User: The target is a voltage-gated potassium channel from Thalassobacillus.

Target sequence: MENHHIIIGWNKCSKQLIQKIRDNGKKEGIILIDDSLKFIPDELPKDVSFIKGNAYNPDVLVKADIKHAKIVMITSDPAKREEEADHQSIMFTVAAKAANPNVRVITEILTRKQAENAKRVGASTIIQSSELLGGLMYNTLNYHSAQKNKI

Starting nanobody, numbered sequentially: QVQLQESGGGLVQAGGSLRLSCAASGHTVIILMSGWFRQAPGKEREFVGAITGIGGTTSYADSVKDRFTISRDNAKNTVYLEMNNLKPEDTAVYYCAANRVLYNDYMKLDGVDYWGQGTQVTVSS

Co-folded model of the target and the binder:
Amino acid sequence: MENHHIIIGWNKCSKQLIQKIRDNGKKEGIILIDDSLKFIPDELPKDVSFIKGNAYNPDVLVKADIKHAKIVMITSDPAKREEEADHQSIMFTVAAKAANPNVRVITEILTRKQAENAKRVGASTIIQSSELLGGLMYNTLNYHSAQKNKI
Amino acid sequence: QVQLQESGGGLVQAGGSLRLSCAASGHTVIILMSGWFRQAPGKEREFVGAITGIGGTTSYADSVKDRFTISRDNAKNTVYLEMNNLKPEDTAVYYCAANRVLYNDYMKLDGVDYWGQGTQVTVSS
Repeated sequence: MENHHIIIGWNKCSKQLIQKIRDNGKKEGIILIDDSLKFIPDELPKDVSFIKGNAYNPDVLVKADIKHAKIVMITSDPAKREEEADHQSIMFTVAAKAANPNVRVITEILTRKQAENAKRVGASTIIQSSELLGGLMYNTLNYHSAQKNKI
Repeated sequence: QVQLQESGGGLVQAGGSLRLSCAASGHTVIILMSGWFRQAPGKEREFVGAITGIGGTTSYADSVKDRFTISRDNAKNTVYLEMNNLKPEDTAVYYCAANRVLYNDYMKLDGVDYWGQGTQVTVSS
């Protein structure tokens, strides 16, 4: 098992991410790791593998073959308060980089305060999802103004 | 879709040995655990043993422990069951099993994702 995607956390974000990977013809294997569910999610595509476990447990990452993974993508836990979700995502980043120092890690972070900490522990790309959404909504306000001025 | 094909079954005298093979093909899904089950006539299908995809952690039913060995060849996508010191009670159809789901280090009958067609092993007295 080589060059596969590891996705941590089952939620609406990871569901959309998996769909986009498949819609764009990506054929690499996908392993979803989640500890919040008792059983594999019914909506998980049949070509996606599932590990029930905690992603900061080294044994779970070994079973996911993180040594040969292309990328680890860490999504925020929507059931947690944003500070707790950020602490968890940082711990998952630490565990992934400890298990494979060369692996690319994308980490979703909800607060600006914790984005620098995610970088310090080795996140290759930090997605500040709340800031991105707020920026997009604000841009809609300015887009209508910009269109009017161009006439 | 995953397809599993067993081979290596047959007739063997008690005390003898056999090696079963299970070749996996036709898939993009990652198999996280592989294993073997068996079904004797008039009995329920029962767990024989399993091996995880990485690390090669094995587990066995008590009835076959120390006599059977599971191994795998990742380059060939093939899982093996080496059966030694065979007994008449080992007579069964042996089924290859594979999971894309990993909850723990063993396989439950009702949780198997993919089955082979089975291969007959007959151990004579």

Advisor: All structures and binding outcomes here come from computation, not experiment.

User: How does the binder mutation D110R affect recognition? D110, in CDR3, has no steady target contact.

Advisor: Predicted recognition is essentially the same, so the starting design remains the template. Arginine finds no steady partner either, which probably explains why reversing the charge matters little.

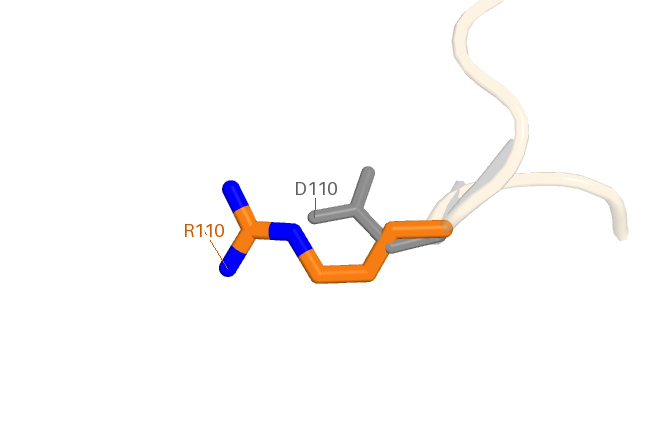
D110R, with no target residue close enough to draw; close-ups show old side chains gray, new ones orange and target residues blue. These views use one predicted model apiece and draw its polar contacts as dashes; some don't hold up in repeat predictions, and the text doesn't count them.

User: What happens with Y103M? This CDR3 tyrosine rests against target F39, F50 and K52 and hydrogen-bonds to the I40 backbone.

Advisor: Predicted binding stays put, as does the template. Methionine keeps the packing without the hydrogen bond, and binder T28 picks up target K27. Neither ring nor hydroxyl seems essential.

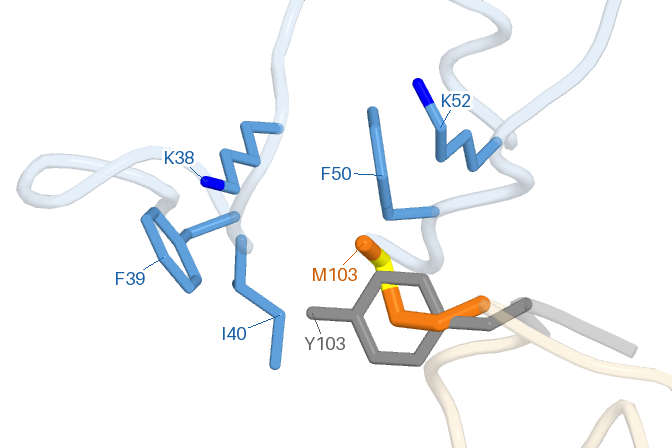
Y103M with target F39, I40, F50 and K52.

User: How does binding shift with R100F? In CDR3, R100 hydrogen-bonds to the target backbone at P45 and V48, touches K46 and S49, and pairs backbones with F50.

Advisor: The prediction shifts sharply downward, with no reliable binding position. Phenylalanine has no side-chain donors for backbone carbonyls, a likely cause.

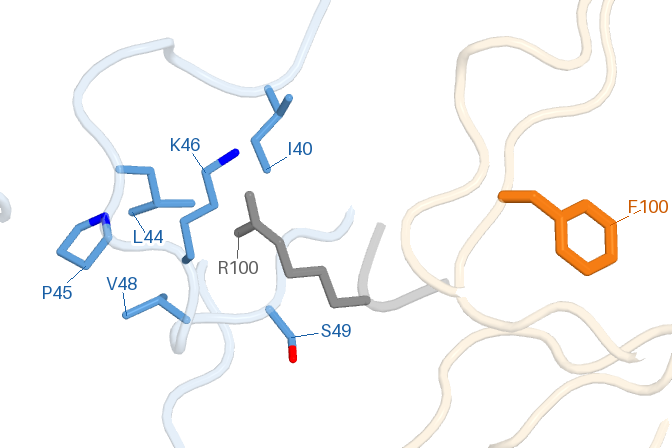
R100F, overlaid on the template's pose, with target P45, K46, V48 and S49.

User: True or false: R100S, replacing that same arginine, would cost binding.

Advisor: True, the predicted loss is large, and the binder again has no dependable placement. Serine can donate a hydrogen bond but is probably too short to reach.

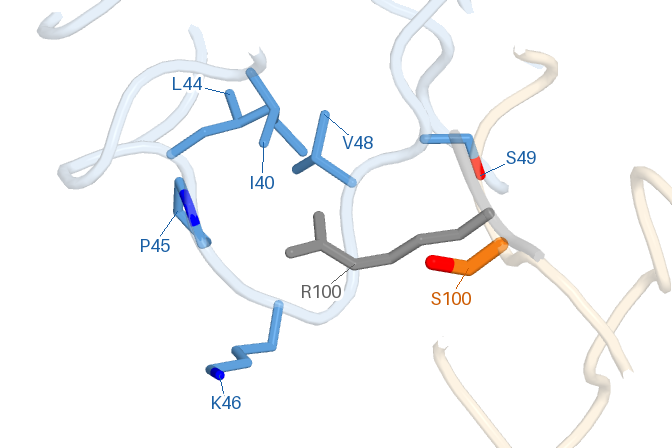
R100S, overlaid on the template's pose, with target P45, K46, V48 and S49.

User: Is L32P with Y103F tighter or looser? L32, in CDR1, lies against target S49 and I51, while Y103 covers the F39/F50 patch.

Advisor: Much looser, by prediction. P32 keeps only I51. F103 loses the hydrogen bond but packs against target K38, F39, I40, F50 and K52. Since Y103M tolerates losing that bond, proline is the likelier culprit, perhaps by distorting CDR1.

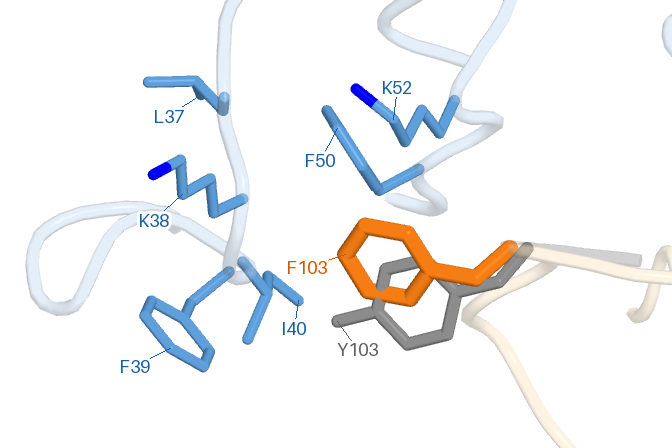
Y103F with target K38, F39, I40, F50 and K52.

User: How do L102I and Y103I affect recognition? L102 pairs backbones with target F50 and K52 and touches K63, beside Y103's patch.

Advisor: Predicted recognition improves, and this mutant becomes the template. I102 keeps its contacts and adds target I51, while I103 touches just F39 and K52. Beta-branched residues favor extended backbones and may steady the pairing with the target strand, though neither mutation can be credited alone.

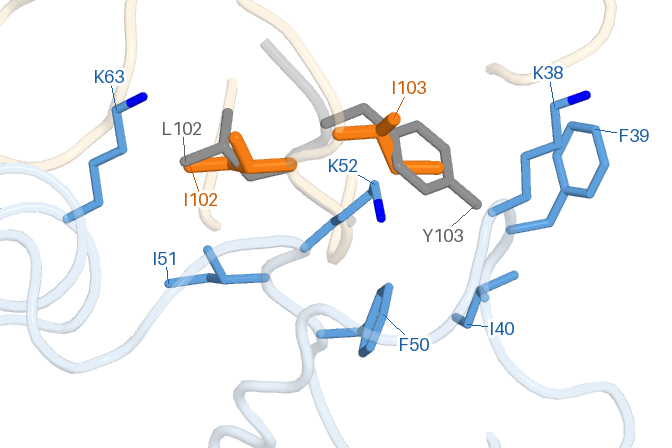
L102I and Y103I with target F39, F50, I51, K52 and K63.

User: What happens with V29W and I102Y? V29, in CDR1, meets target D47 and V48; I102 lies along the strand, against I51 and K63.

Advisor: Predicted binding decreases greatly. Y102 keeps the same contacts, but W29 moves to target G29, and binder I30 leaves M1, H4 and G29 for D47. Tryptophan's bulk may displace CDR1.

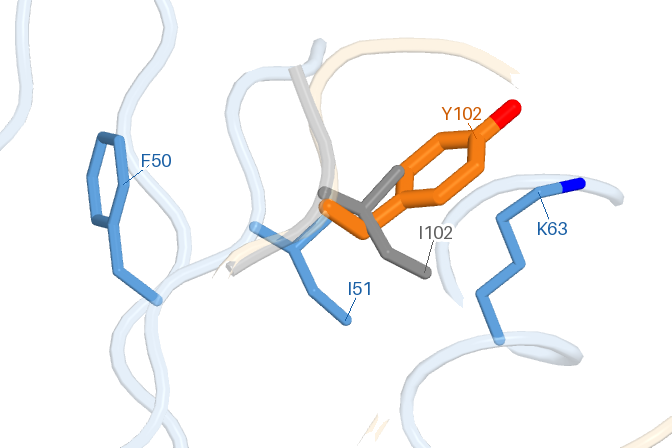
I102Y with target F50, I51 and K63.

User: How does binding shift with I30A and L32F? Binder I30 nestles among target M1, H4, G29 and I31, with a backbone hydrogen bond to S49; L32 touches S49 and I51.

Advisor: Far downward in the prediction, which finds no convincing arrangement. Alanine may leave a cavity, phenylalanine may crowd the strand, or both.

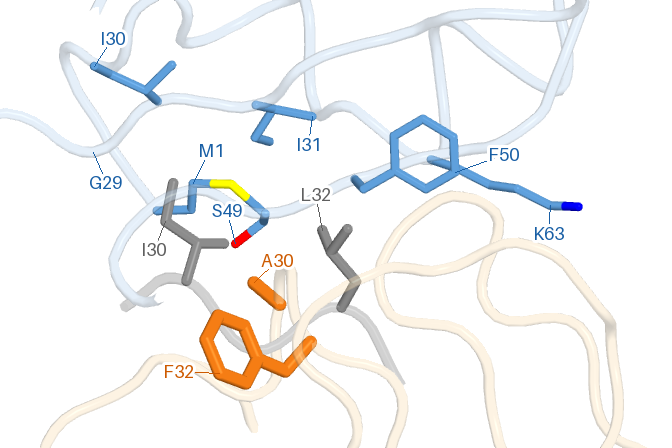
I30A and L32F, overlaid on the template's pose, with target M1, G29, I31 and S49.

User: True or false: I30L with I102W would cost binding. These replace the isoleucines in the target's M1/H4 pocket and against its I51.

Advisor: True, a large loss is predicted. L30 keeps the same partners, while W102 keeps the backbone pairing but loses I51, and binder V29 loses V48. Poorer shape matching is plausible, but these small changes hardly explain the drop.

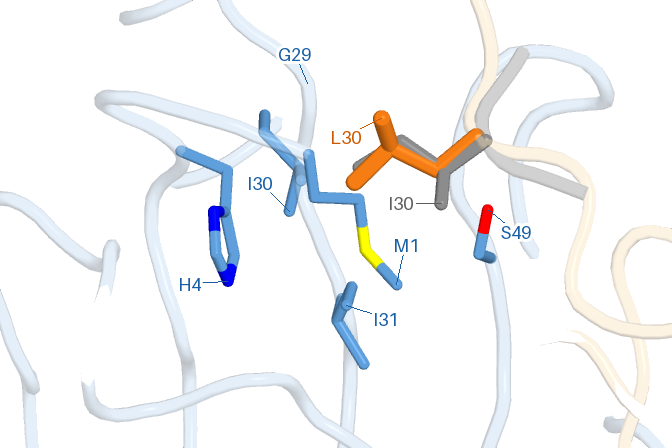
I30L with target M1, H4, G29, I31 and S49.

User: Is R100K tighter or looser? It replaces the arginine bonded to the target's P45 and V48 backbone.

Advisor: Far looser, as modelled. Lysine bonds to the K46 backbone instead and still pairs with F50. Positive charge seems insufficient; arginine's broad guanidinium group can probably bridge carbonyls that lysine cannot.

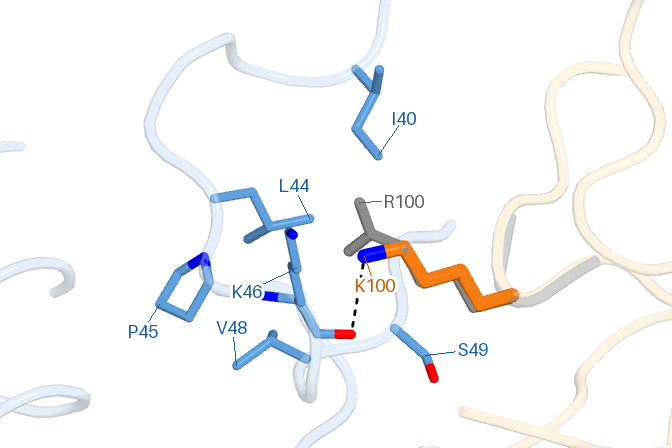
R100K with target P45, K46, V48 and S49.

User: How do G55M and I103Y affect recognition? G55, in CDR2, grazes target V62, and I103 touches F39 and K52.

Advisor: Predicted recognition suffers. M55 still only brushes V62. Y103 regains F50 and the I40 hydrogen bond, but binder I54 loses V62, V29 loses V48, and R100 loses its P45 bond. Either mutation could be unsettling these other contacts.

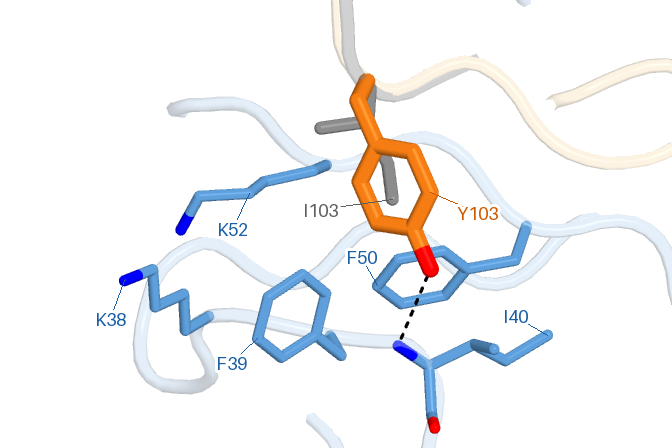
I103Y with target F39, I40, F50 and K52.

User: What happens with L32F and R100I? Both original residues touch target S49, and R100 also grips the neighboring loop's backbone.

Advisor: Predicted binding falls steeply, with no trustworthy docking. Isoleucine cannot make arginine's side-chain hydrogen bonds, which may be enough regardless of F32.

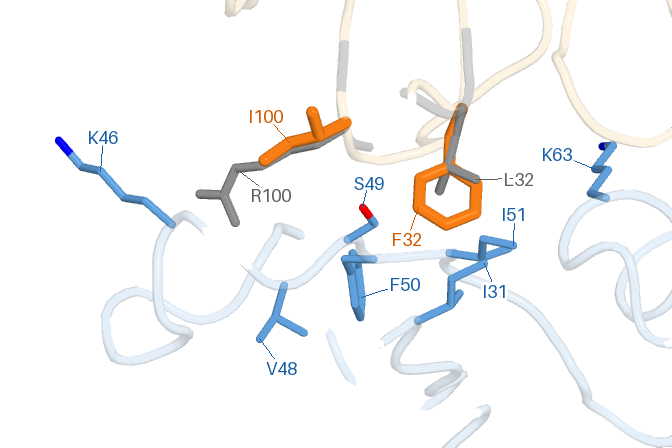
L32F and R100I, overlaid on the template's pose, with target K46, V48, S49 and I51.

User: How does binding shift with V101L and I103V? In CDR3, V101 contacts target I40 and F50, and I103 contacts F39 and K52.

Advisor: It is predicted to shift far downward. L101 keeps both partners, but V103 touches only I40. Valine may be too short to cover the patch, although leucine could contribute.

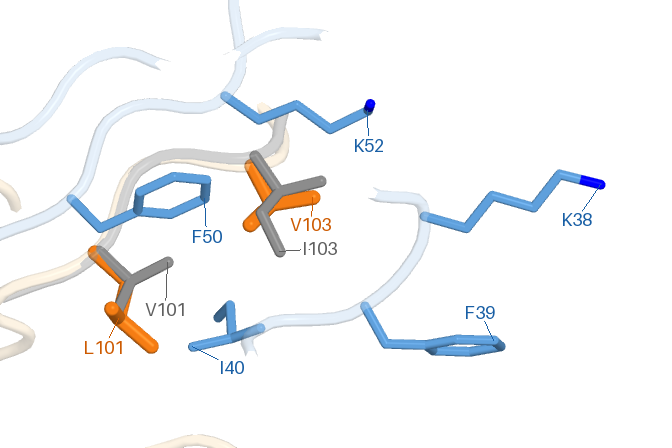
V101L and I103V with target F39, I40, F50 and K52.

User: True or false: I54S would cost binding. This CDR2 isoleucine leans on target V62 and D65.

Advisor: False; it gains predicted binding and becomes the template. Serine hydrogen-bonds to the V62 backbone and contacts K63 and D65. A small polar residue probably suits this charged helix end better than a hydrophobic one.

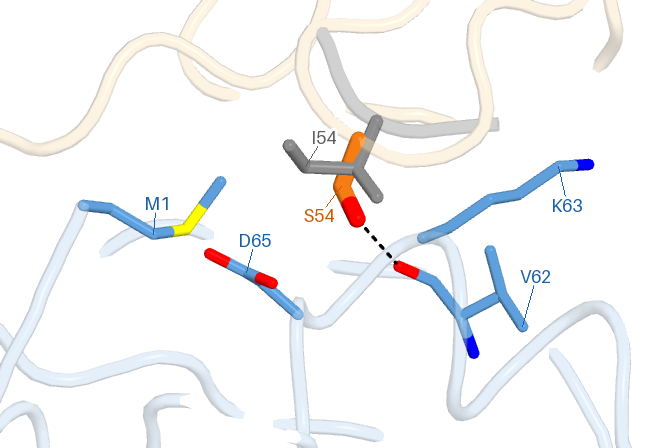
I54S with target V62, K63 and D65.

User: Is G53V with V101S tighter or looser? G53, in CDR2, has no steady contact, while V101 touches target I40 and F50.

Advisor: Tighter, by prediction, so both mutations join the template. V53 reaches target M1, S101 keeps only F50, and binder T52 gains K63. The added hydrophobic contact may help, but the mutations' separate effects are unknown.

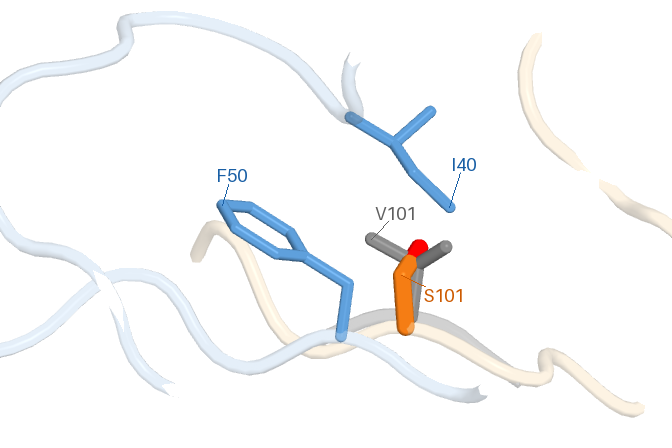
V101S with target I40 and F50.

User: How do L32F and R100H affect recognition? L32 now contacts target M1, I31, S49 and I51. R100 bonds to the P45 and V48 backbone and packs against I40, S49 and the like-charged K46.

Advisor: Predicted recognition suffers badly. F32 keeps those partners. H100 retains the V48 and F50 bonds but loses P45 and the packing, suggesting histidine is too short.

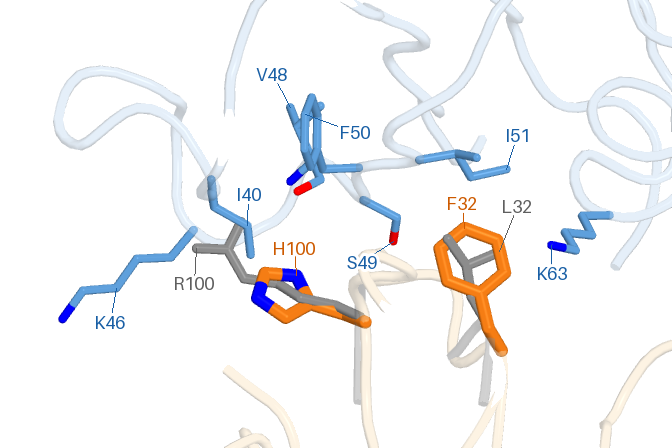
L32F and R100H with target I40, K46, V48, S49 and I51.

User: What happens with I30S and S54I? Binder I30 fills the target's M1/H4 pocket, and S54 bonds to its V62 backbone.

Advisor: Predicted binding decreases sharply. S30 keeps only the backbone bond to S49, and I54 touches only D65. Reverting position 54 undoes an earlier gain, and emptying the pocket probably adds to the loss.

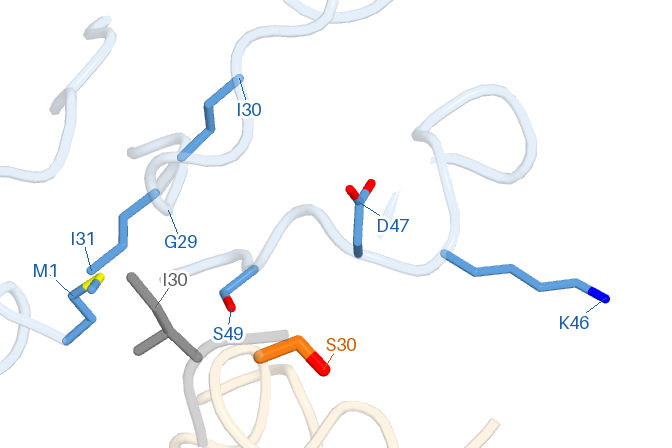
I30S with target M1, G29, I31 and S49.

User: How does binding shift with I30L and I103V? Binder I30 occupies that same pocket, and I103 now covers target F39, F50 and K52.

Advisor: Downward, in the prediction. L30 moves to target D47 and V48, displacing binder V29, and V103 keeps only K52. Leucine stays in the pocket when paired with I102W, so this move is not inevitable. Lost packing at either site could be responsible.

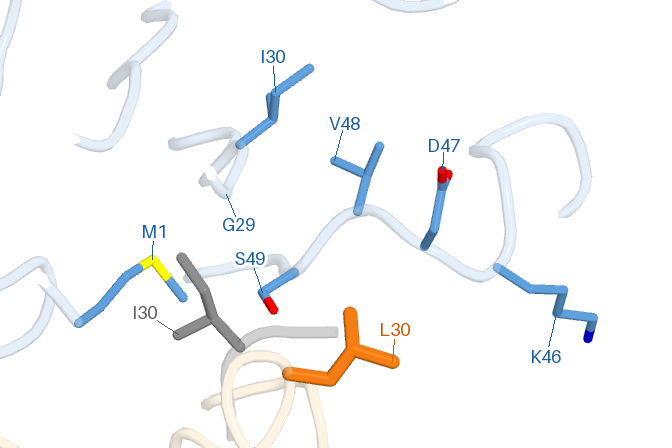
I30L with target M1, G29, D47, V48 and S49.

User: Which design is best overall, and what does this target want?

Advisor: The best carries G53V, I54S, V101S, L102I and Y103I. Its modelled interface is confident, and it is predicted to bind far better than the start.

Final sequence: QVQLQESGGGLVQAGGSLRLSCAASGHTVIILMSGWFRQAPGKEREFVGAITVSGGTTSYADSVKDRFTISRDNAKNTVYLEMNNLKPEDTAVYYCAANRSIINDYMKLDGVDYWGQGTQVTVSS

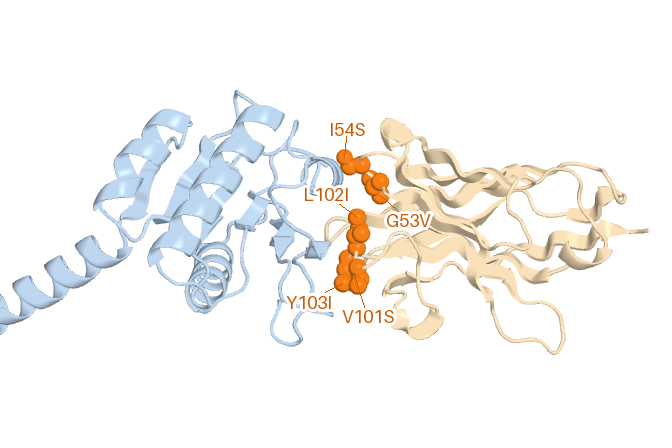
The final complex, with target pale blue, binder pale orange and side chains that differ from the start as orange spheres.

The predictions favor a CDR3 that pairs backbones with target F50 and K52, anchored by arginine at binder position 100 gripping the P45 and V48 backbone. They favor isoleucines at 102 and 103, against target I51 and the F39/F50 patch. Binder D105 forms a salt bridge with target K63, though no mutant tests it.

In CDR1, they favor keeping V29, I30 and L32, aliphatic side chains that cover target V48, the M1/H4 pocket and I51. In CDR2, they favor serine at 54 for the target's V62 backbone, and valine at 53 together with serine at 101 in CDR3.

They argue most clearly against replacing R100, even with lysine. Aromatics at 29, 32 or 102, proline at 32, substitutions at 30 and valine at 103 also look best avoided, although each appears only alongside another mutation.